# Mutating a minibinder against ATP synthase subunit delta

The starting design is a 63-residue minibinder with three helices, set against a helical surface of ATP synthase subunit delta from Oceanirhabdus. All structures and outcomes here are computational predictions, and none has been measured experimentally.

Target sequence: MKNLKRKLLIHLLIGWKKLMYEFLDRRYALALYKIAKEKEKTEEYLNELVNINENIEKCSEIQVILEHPKISTREKKELFLKIWKDKIEEDLMNFLLVLIEKKRIKFLKEKIEQYRIILLEDNNILEVKICSSIELSKEQENRLISVLQKKTGKKILIIKRIDKNLIGGCTLLYGDKFIDYSLCNRVEFLNKE

Starting binder: SRSRERAAQVRLQQSILRAVGELLGLDPEELRELAAEMEALIDRVDAGPDEEEIEEMIRGRFR

A model of the two together, with the target as the first chain:
């Protein structure tokens, strides 16, 4: 009982800390996005960042080095220069070095997600994640897109996922909002703006 | 507006965490430690570089 209560609090605290770090992540993403937009390379920079992060995730030795308490900031920068210097955009190389200097490189994936969100916002795209117990028909999907487009005035990007554990209905993640149309929960509106 | 909305969201979540801690029966010392930890992180984030500083670092090739 006391251990269960402590586990719940720790879970909530972790979530809160993640939200705080998203403020930092967004600052870094916005700074890079502004530079990328000046060069008209916003999508290219995103693609390169995703590729860089995938290479880091595939290489456990890089991850161990980044987390190693005895490896200096200078040594981490030298490693990244050896790997990527002259192989990626100079702005991106500098971005990685800044992240290492500020000890934020461990959360590169989170910064890429913030960059992607900014890119969608700048292009007036609303990403909608749909989790449903069965696959939506094309007709159902088109109706949902039409309703959301009329309500928001934005382009709609649907990301679909099947969750057979849902007892009927679906759930929507809609910008920063969550809407639950599942059997056990009913939300009157797609968006209560 | 987006920055202000996120700040309000953070403060709301902070208030929820304090209320949950009280509901879960943390004693006053534990509650002070929780509040101090949350405030310390807020202060650290607020003291971090802003967007313009980060942009200049990227353009200037800081070490």
């Amino acid at each position: 009982m006391k251990n269960l209560k402590r586990k719940l609090l720790i879970h909530l605290l972790i979530g809160w800390k993640k939200l705080m770090y998203e403020f930092l992540d967004r600052r870094y993403a916005l700074a890079l996005y502004k530079i990328a937009k000046e060069k008209e390379k916003t999508e290219e920079y995103l693609n390169e960042l995703v590729n860089i992060n995938e290479n880091i995730e595939k290489c456990s030795e890089i991850q161990v080095i980044l987390e190693h308490p005895k490896i200096s900031t200078r040594e981490k920068k030298e490693l990244f220069l050896k790997i990527w210097k002259d192989k990626i955009e100079e702005d991106l190389m500098n971005f990685l070095l800044v992240l290492i200097e500020k000890k934020r490189i461990k959360f590169l994936k989170e910064k890429i997600e913030q960059y992607r969100i900014i890119l969608l916002e700048d292009n007036n795209i609303l990403e909608v994640k749909i989790c449903s117990s069965i696959e939506l028909s094309k007709e159902q999907e088109n109706r949902l897109i039409s309703v959301l487009q009329k309500k928001t005035g934005k382009k709609i990007l649907i990301i679909k996922r099947i969750d057979k554990n849902l007892i009927g209905g679906c759930t929507l993640l809609y910008g920063d909002k969550f809407i639950d149309y599942s059997l056990c929960n009913r939300v009157e509106f797609l968006n209560k703006e | 507006s987006r920055s202000r909305e996120r700040a309000a969201q953070v403060r709301l979540q902070q208030s929820i965490l304090r209320a949950v801690g009280e509901l879960l029966g943390l004693d006053p010392e534990e509650l002070r430690e929780l509040a101090a930890e949350m405030e310390a992180l807020i202060d650290r984030v607020d003291a971090g570089p802003d967007e313009e500083e980060i942009e200049e670092m990227i353009r200037g090739r800081f070490r």

Binder helices 1 and 2 cover a largely hydrophobic stretch of the target that includes Leu12, Leu13, Trp16 and Met20. The loop after helix 2 hydrogen-bonds through its backbone to target Arg27. Helix 3 lies across target Ala31, Ile35, Phe95 and Val98, with salt bridges to target Lys34 and Glu38.

Every mutation is in the binder, and each trial is compared with the incumbent, the best design so far.

## Trial 1: Val20Ala and Glu37Ala

Val20 in helix 1 rests on target Leu12, and Glu37 in helix 2 forms a salt bridge with target Lys17. In simulations of the complex, the double alanine variant is predicted to bind about as favorably as the incumbent, which stays.

Ala20 only grazes target Leu12, and Ala37 has no lasting contact. Neither original interaction seems essential, perhaps because water competes effectively for a surface salt bridge.

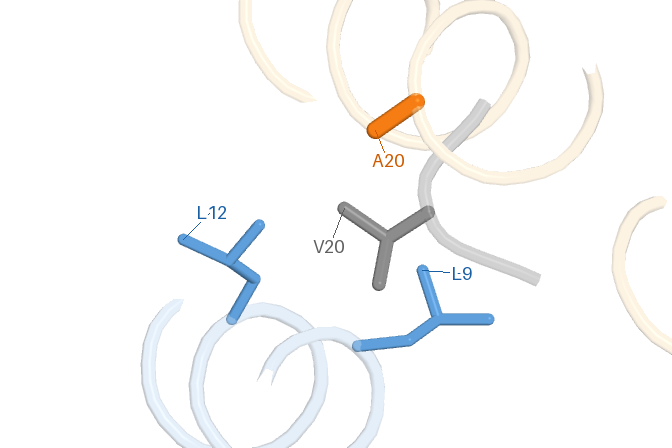
Val20Ala beside target Leu9 and Leu12, with the old side chain gray, the new one orange and target residues blue. Here and below, any dashes link polar atoms that lie close in one sampled model; a bond that most other predictions lack is treated as absent in the text.

## Trial 2: Ile54Glu and Ile58Thr

In helix 3, Ile54 contacts target Arg27, Tyr28 and Ala31, while Ile58 sits among target Ala31, Leu32, Ile35, Asp91 and Phe95. Compared with the incumbent, these mutations produce far looser predicted binding and are dropped.

The variant cannot be placed reliably on the target. A carboxylate and a hydroxyl probably suit this mostly nonpolar patch poorly, though their effects cannot be separated.

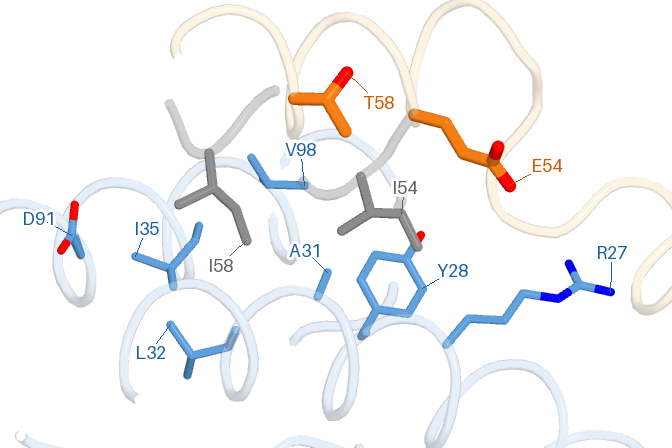
Ile54Glu and Ile58Thr laid onto the earlier design's pose, near target Tyr28, Ala31, Leu32 and Ile35.

## Trial 3: Pro49Val and Glu51Lys

The backbone of loop residue Pro49 hydrogen-bonds to target Arg27, and Glu51 in helix 3 lies against target Leu30 and Ala31. The mutations are predicted to destabilize the complex, so the incumbent holds.

Those contacts survive, but Lys51 brings a positive charge close to target Lys34. Repulsion may contribute, as may a loop made more flexible by losing proline.

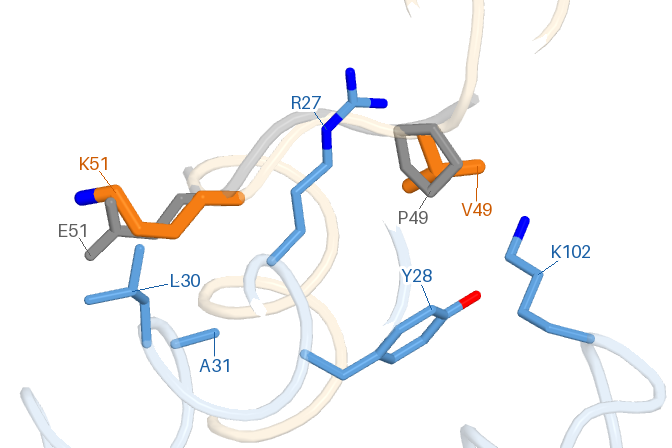
Pro49Val and Glu51Lys with target Arg27, Leu30 and Ala31.

## Trial 4: Gly48Gln and Ile58Glu

Loop residue Gly48 just brushes target Arg27, while Ile58 occupies the hydrophobic patch around target Ile35 and Phe95. The predicted effect is much weaker binding, and the incumbent remains.

No dependable bound arrangement emerges. Glu58 would put a charge among nonpolar side chains and near target Asp91, a plausible penalty. Replacing glycine could also strain the loop.

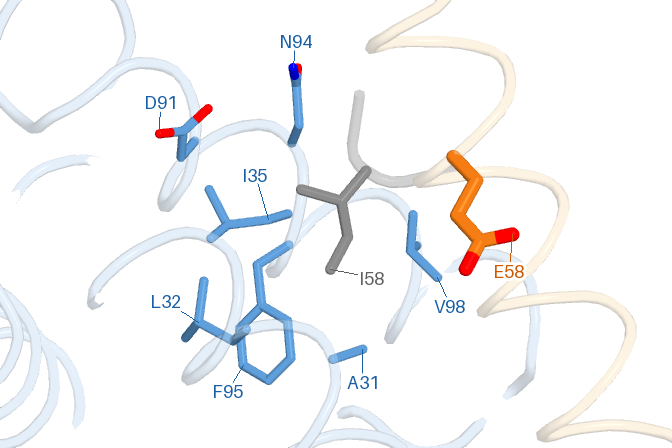
Ile58Glu laid onto the earlier design's pose, among target Leu32, Ile35, Asp91 and Phe95.

## Trial 5: Arg44His and Glu55Asp

Arg44 in helix 2 skims target Tyr21. Glu55 in helix 3 contacts target Ile35 and pairs with Lys34, while lying near the like-charged Glu38. The variant is computed to bind about as well as the incumbent and is not kept.

His44 remains marginal, and the shorter Asp55 loses both the salt bridge and the nearby repulsion, which may offset each other. Binder Gly48 gains a backbone hydrogen bond to target Arg27.

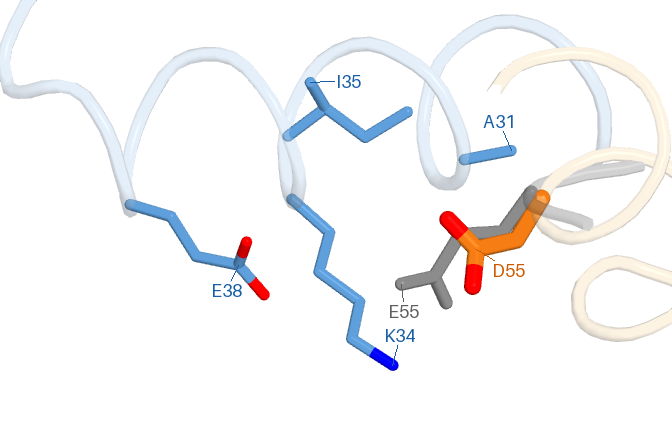
Glu55Asp beside target Lys34, Ile35 and Glu38.

## Trial 6: Ile54Met and Ile58Leu

These isoleucines flank target Ala31, with Ile54 reaching target Tyr28 and Ile58 reaching target Phe95. The pair of mutations produces far looser modeled binding than the incumbent and is set aside.

The variant's position on the target is too uncertain to assign contacts. Both replacements are hydrophobic, so the patch may also require isoleucine's branched shape at one or both positions.

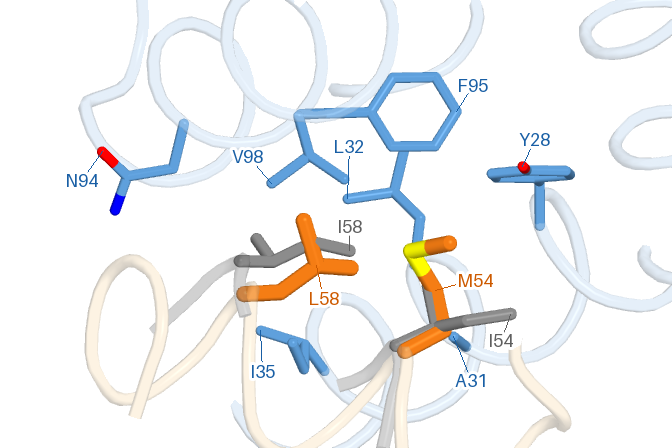
Ile54Met and Ile58Leu with target Tyr28, Ala31, Ile35 and Phe95.

## Trial 7: Ala7Ile and Gln9Glu

In helix 1, Ala7 lightly touches target Phe23, and Gln9 lies on target Leu19. The mutations leave the computed stability of the complex essentially unchanged, and the incumbent stays.

Ile7 now nestles against target Phe23, while Glu9 makes no persistent contact. A gain and a loss may cancel, or both may matter little.

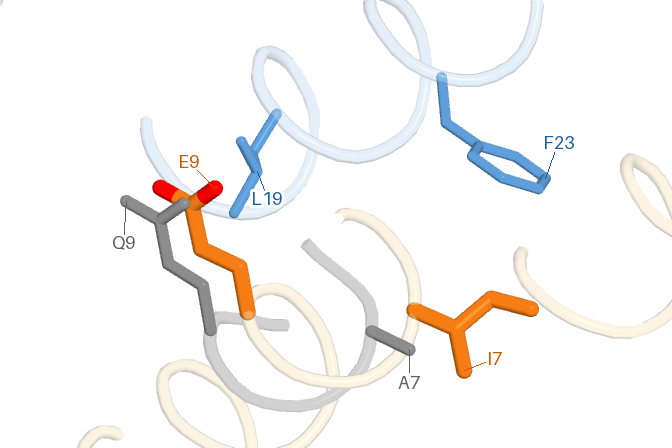
Ala7Ile and Gln9Glu near target Leu19 and Phe23.

## Trial 8: Gln14His and Arg59Tyr

Gln14 in helix 1 contacts target Trp16. Arg59 in helix 3 leans on target Ile35 and forms a salt bridge with Glu38. The expected effect is stronger binding, and this variant becomes the incumbent.

Tyr59 keeps the Ile35 contact and hydrogen-bonds to target Glu38, while His14 has no steady partner. Helix 1 contacts also change: binder Val10 leaves target Trp16, and binder Glu5 meets target Phe23 and pairs with Arg27, although binder Arg2 approaches that same positive charge. This rearrangement may explain the gain, but neither mutation can be credited alone.

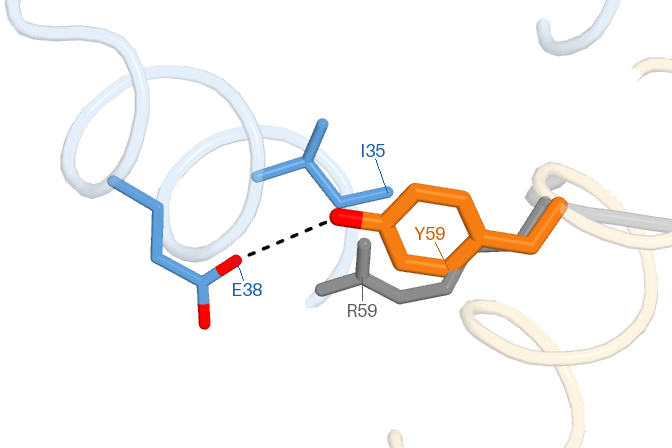
Arg59Tyr beside target Ile35 and Glu38.

## Trial 9: Arg2Lys and Tyr59Arg

Arg2 in helix 1 lies near target Arg27, and Tyr59 contacts target Ile35 and Glu38. In simulation, the variant is predicted to bind more favorably than the incumbent and replaces it, carrying Lys2 and His14 with the original Arg59.

Lys2 rests against target Arg27 despite their like charges, and Arg59 restores the salt bridge to target Glu38. Binder Leu34 gains target Leu9, while binder Glu37 loses its bridge to target Lys17. Tyrosine at 59 thus appears dispensable, though which mutation drives the gain is unresolved.

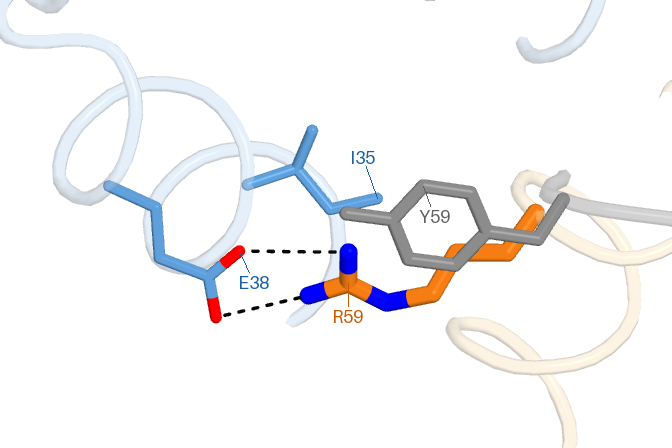
Tyr59Arg beside target Ile35 and Glu38.

## Trial 10: Val45Ala and Ile58Leu

Val45 in helix 2 covers target Met20 and Tyr21, with a backbone hydrogen bond to Arg27. Ile58 contacts target Ala31, Ile35 and Phe95. Against the incumbent, these mutations give far looser predicted binding and are discarded.

Ala45 keeps the hydrogen bond but trades its nonpolar partners for target Leu24. Leu58 retains its contacts and adds target Leu32 and Val98, so the contacts at 58 do not explain the drop. Lost packing at 45 may contribute, along with binder Lys2 and Gly48 leaving target Arg27.

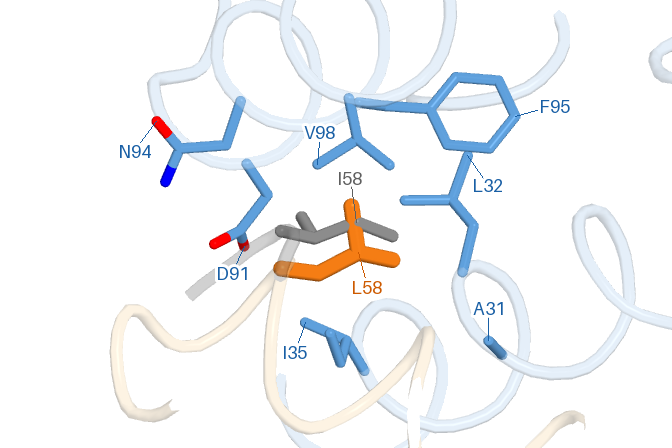
Ile58Leu among target Ala31, Leu32, Ile35, Phe95 and Val98.

## Trial 11: Lys2Arg and Val45Gln

Lys2 lies against target Arg27, and Val45 against target Met20 and Tyr21. In the model, the mutations greatly destabilize the complex, so the incumbent stands.

Arg2 loses steady contact. Gln45 hydrogen-bonds to the backbone of target Met20 but gives up Tyr21, and binder Gly48 again loses its bond to target Arg27. Since alanine also lost Tyr21, valine's compact hydrophobic bulk may matter here, although neither replacement is tested alone.

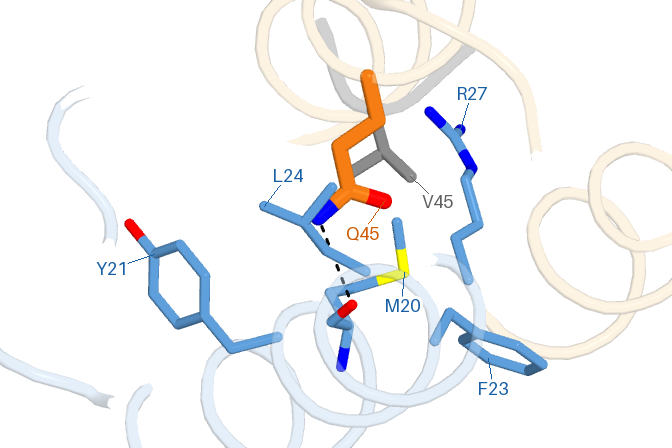
Val45Gln with target Met20, Tyr21 and Arg27.

## Trial 12: Arg44Gln and Glu51Ile

Arg44 makes glancing contact with target Tyr21, and Glu51 sits on target Leu30 and Ala31. Binding is expected to get weaker, and the variant is not kept.

Gln44 stays peripheral, while Ile51 keeps the old contacts and adds target Arg27. Both lysine and isoleucine at 51 remove a negative charge between target Arg27 and Lys34, which could explain both declines, though each comes with a second mutation.

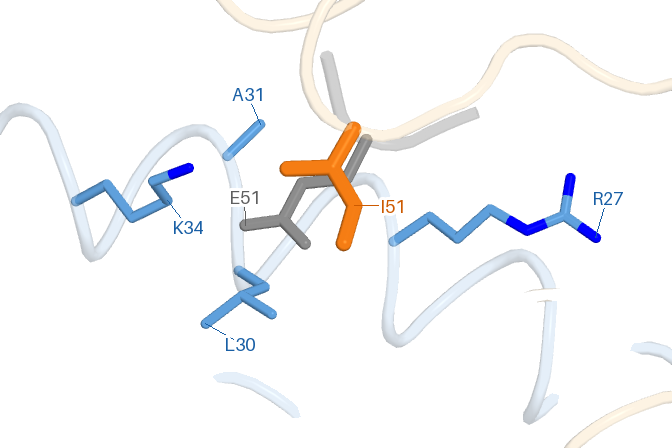
Glu51Ile with target Arg27, Leu30, Ala31 and Lys34.

## Trial 13: Ile42Phe and Asp50Tyr

Ile42 in helix 2 contacts target Trp16, and loop residue Asp50 grazes target Arg27. The variant is predicted to bind far less favorably than the incumbent, which is retained.

Phe42 adds target Met20, and Tyr50 lies on target Phe23 and Arg27. However, binder Lys2 leaves target Arg27 and binder Glu5 leaves target Phe23. The added aromatic bulk may displace helix 1, and removing an acid near Arg27 may add to the cost.

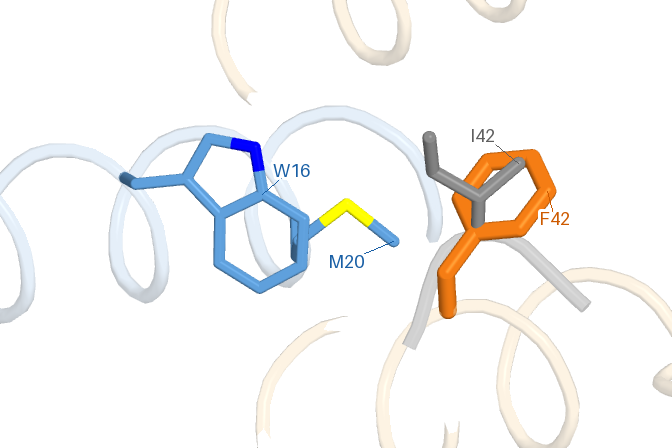
Ile42Phe beside target Trp16 and Met20.

## Trial 14: Leu41Val and Phe62Leu

Leu41 in helix 2 contacts target Lys17, Met20 and Tyr21, while Phe62, near the binder's end, has no lasting target contact. Together the mutations produce tighter predicted binding, and both enter the new incumbent.

Val41 exchanges target Tyr21 for Trp16, and Leu62 remains off the interface. Binder Met38 gains a backbone hydrogen bond to target Trp16, and binder Glu30 pairs with target Lys5, although binder Arg44 nears the like-charged target Lys17. The smaller valine may let helix 2 settle better, but an indirect effect of Leu62 is also possible.

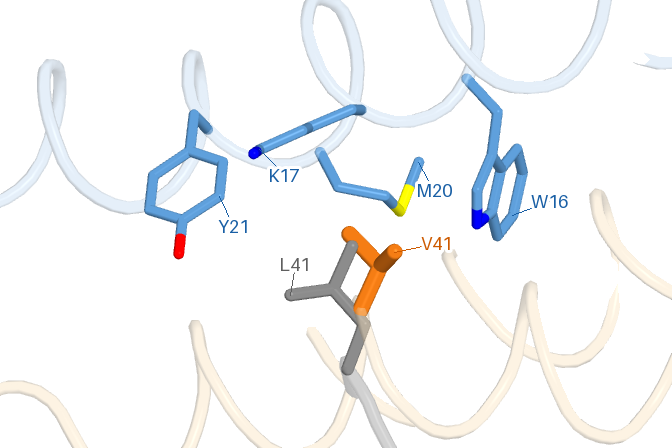
Leu41Val with target Trp16, Lys17, Met20 and Tyr21.

## Trial 15: Pro49Gly and Met57Phe

Pro49 bonds through its backbone to target Arg27, and Met57 in helix 3 reaches target Val98 and Lys102. The mutations are computed to destabilize the complex greatly and are dropped.

Gly49 keeps the hydrogen bond, but the binder shifts. Phe57 contacts target Leu97, Val98 and Glu101, while binder Lys2 leaves target Arg27 and binder Glu5 leaves target Phe23. The rigid ring may fit less well than methionine, and the loop may again miss proline's stiffness.

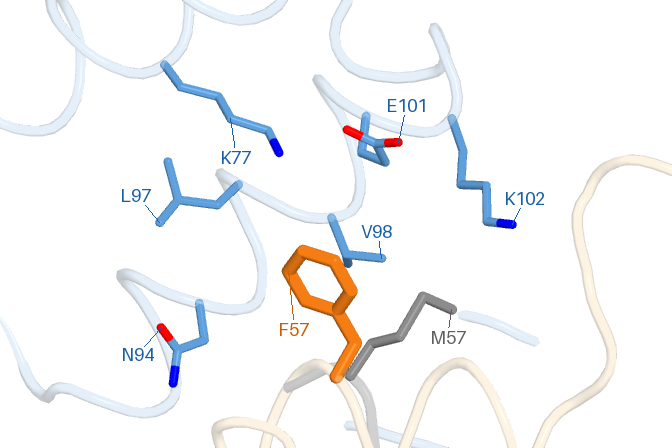
Met57Phe near target Leu97, Val98, Glu101 and Lys102.

## Trial 16: Leu26Phe and Asp46Asn

Loop residue Leu26 contacts target Lys5 and Leu9, and Asp46 in helix 2 just reaches target Arg27. The predicted result is weaker binding, leaving the incumbent in place.

Phe26 keeps the same partners, and Asn46 hydrogen-bonds to target Arg27. Meanwhile target Trp16 loses its contact with binder Leu12 and its hydrogen bond with binder Met38. Those losses, or the removal of a negative charge near Arg27, may outweigh the new bond.

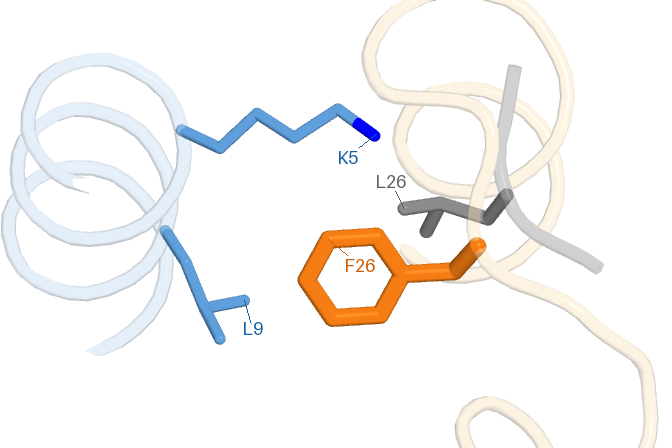
Leu26Phe beside target Lys5 and Leu9.

## Trial 17: Gln9Tyr and Glu30Asp

Gln9 now lies on target Met20 and Phe23, and Glu30 in helix 2 pairs with target Lys5. This variant is computed to bind far less favorably than the incumbent and is discarded.

Tyr9 finds no steady contact, and Asp30 pairs with target Arg6 instead. Binder Lys2 and Glu5 again lose target Arg27 and Phe23, respectively. Because glutamate at 9 lost contact without a net penalty in an earlier design, the wider rearrangement of helix 1 seems a likelier cause than that local loss.

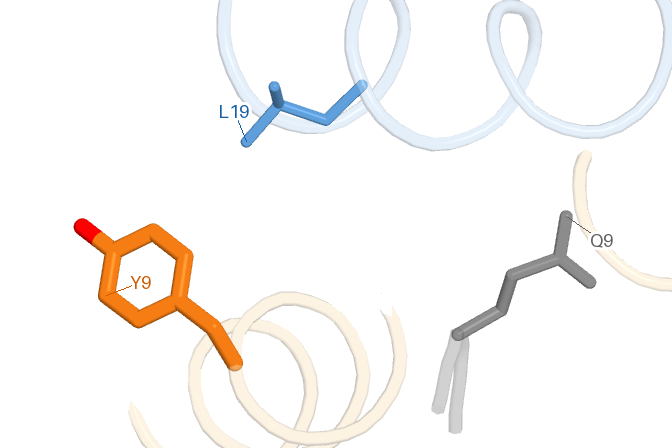
Gln9Tyr near target Leu19, with the old binder laid onto the new pose.

## The final design

The best design comes from trial 14 and differs from the start by Arg2Lys, Gln14His, Leu41Val and Phe62Leu. Its predicted binding is far better than the starting design's, and its interface is modeled with confidence.

Final binder: SKSRERAAQVRLQHSILRAVGELLGLDPEELRELAAEMEAVIDRVDAGPDEEEIEEMIRGRLR

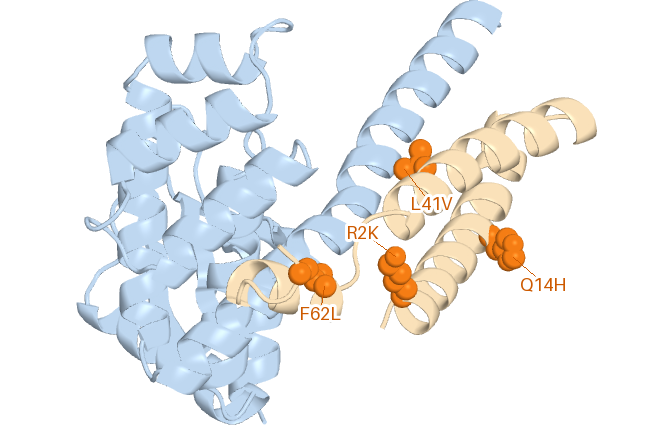
The final complex, with the target pale blue, the binder pale orange and side chains that differ from the start shown as orange spheres.

## What this target wants

Because the mutations come in pairs, preferences at single positions remain inferences. The predictions favor isoleucine at binder positions 54 and 58, against the patch around target Ala31, Ile35 and Phe95, with flexible Met57 alongside. Every variant altering Ile58 fares far worse, even with leucine. The predictions also favor compact, branched hydrophobic residues at binder positions 41, 42 and 45, over target Trp16, Met20 and Tyr21.

Around target Arg27, the models favor backbone hydrogen bonds from a loop retaining Gly48 and Pro49, acidic binder residues at 5, 46, 50 and 51, and helix 1 seated with Lys2 and Glu5 in contact. Binder Glu30 and Arg59 supply complementary charges for target Lys5 and Glu38, whereas the salt bridges from binder Glu37 and Glu55 appear expendable.

The predictions argue against polar residues in the hydrophobic patches, removing acids near target Arg27 and Lys34, and aromatic replacements at binder positions 9, 26, 42, 50 and 57. An added local contact seems to be worth little if the rest of the binder is unseated to make it.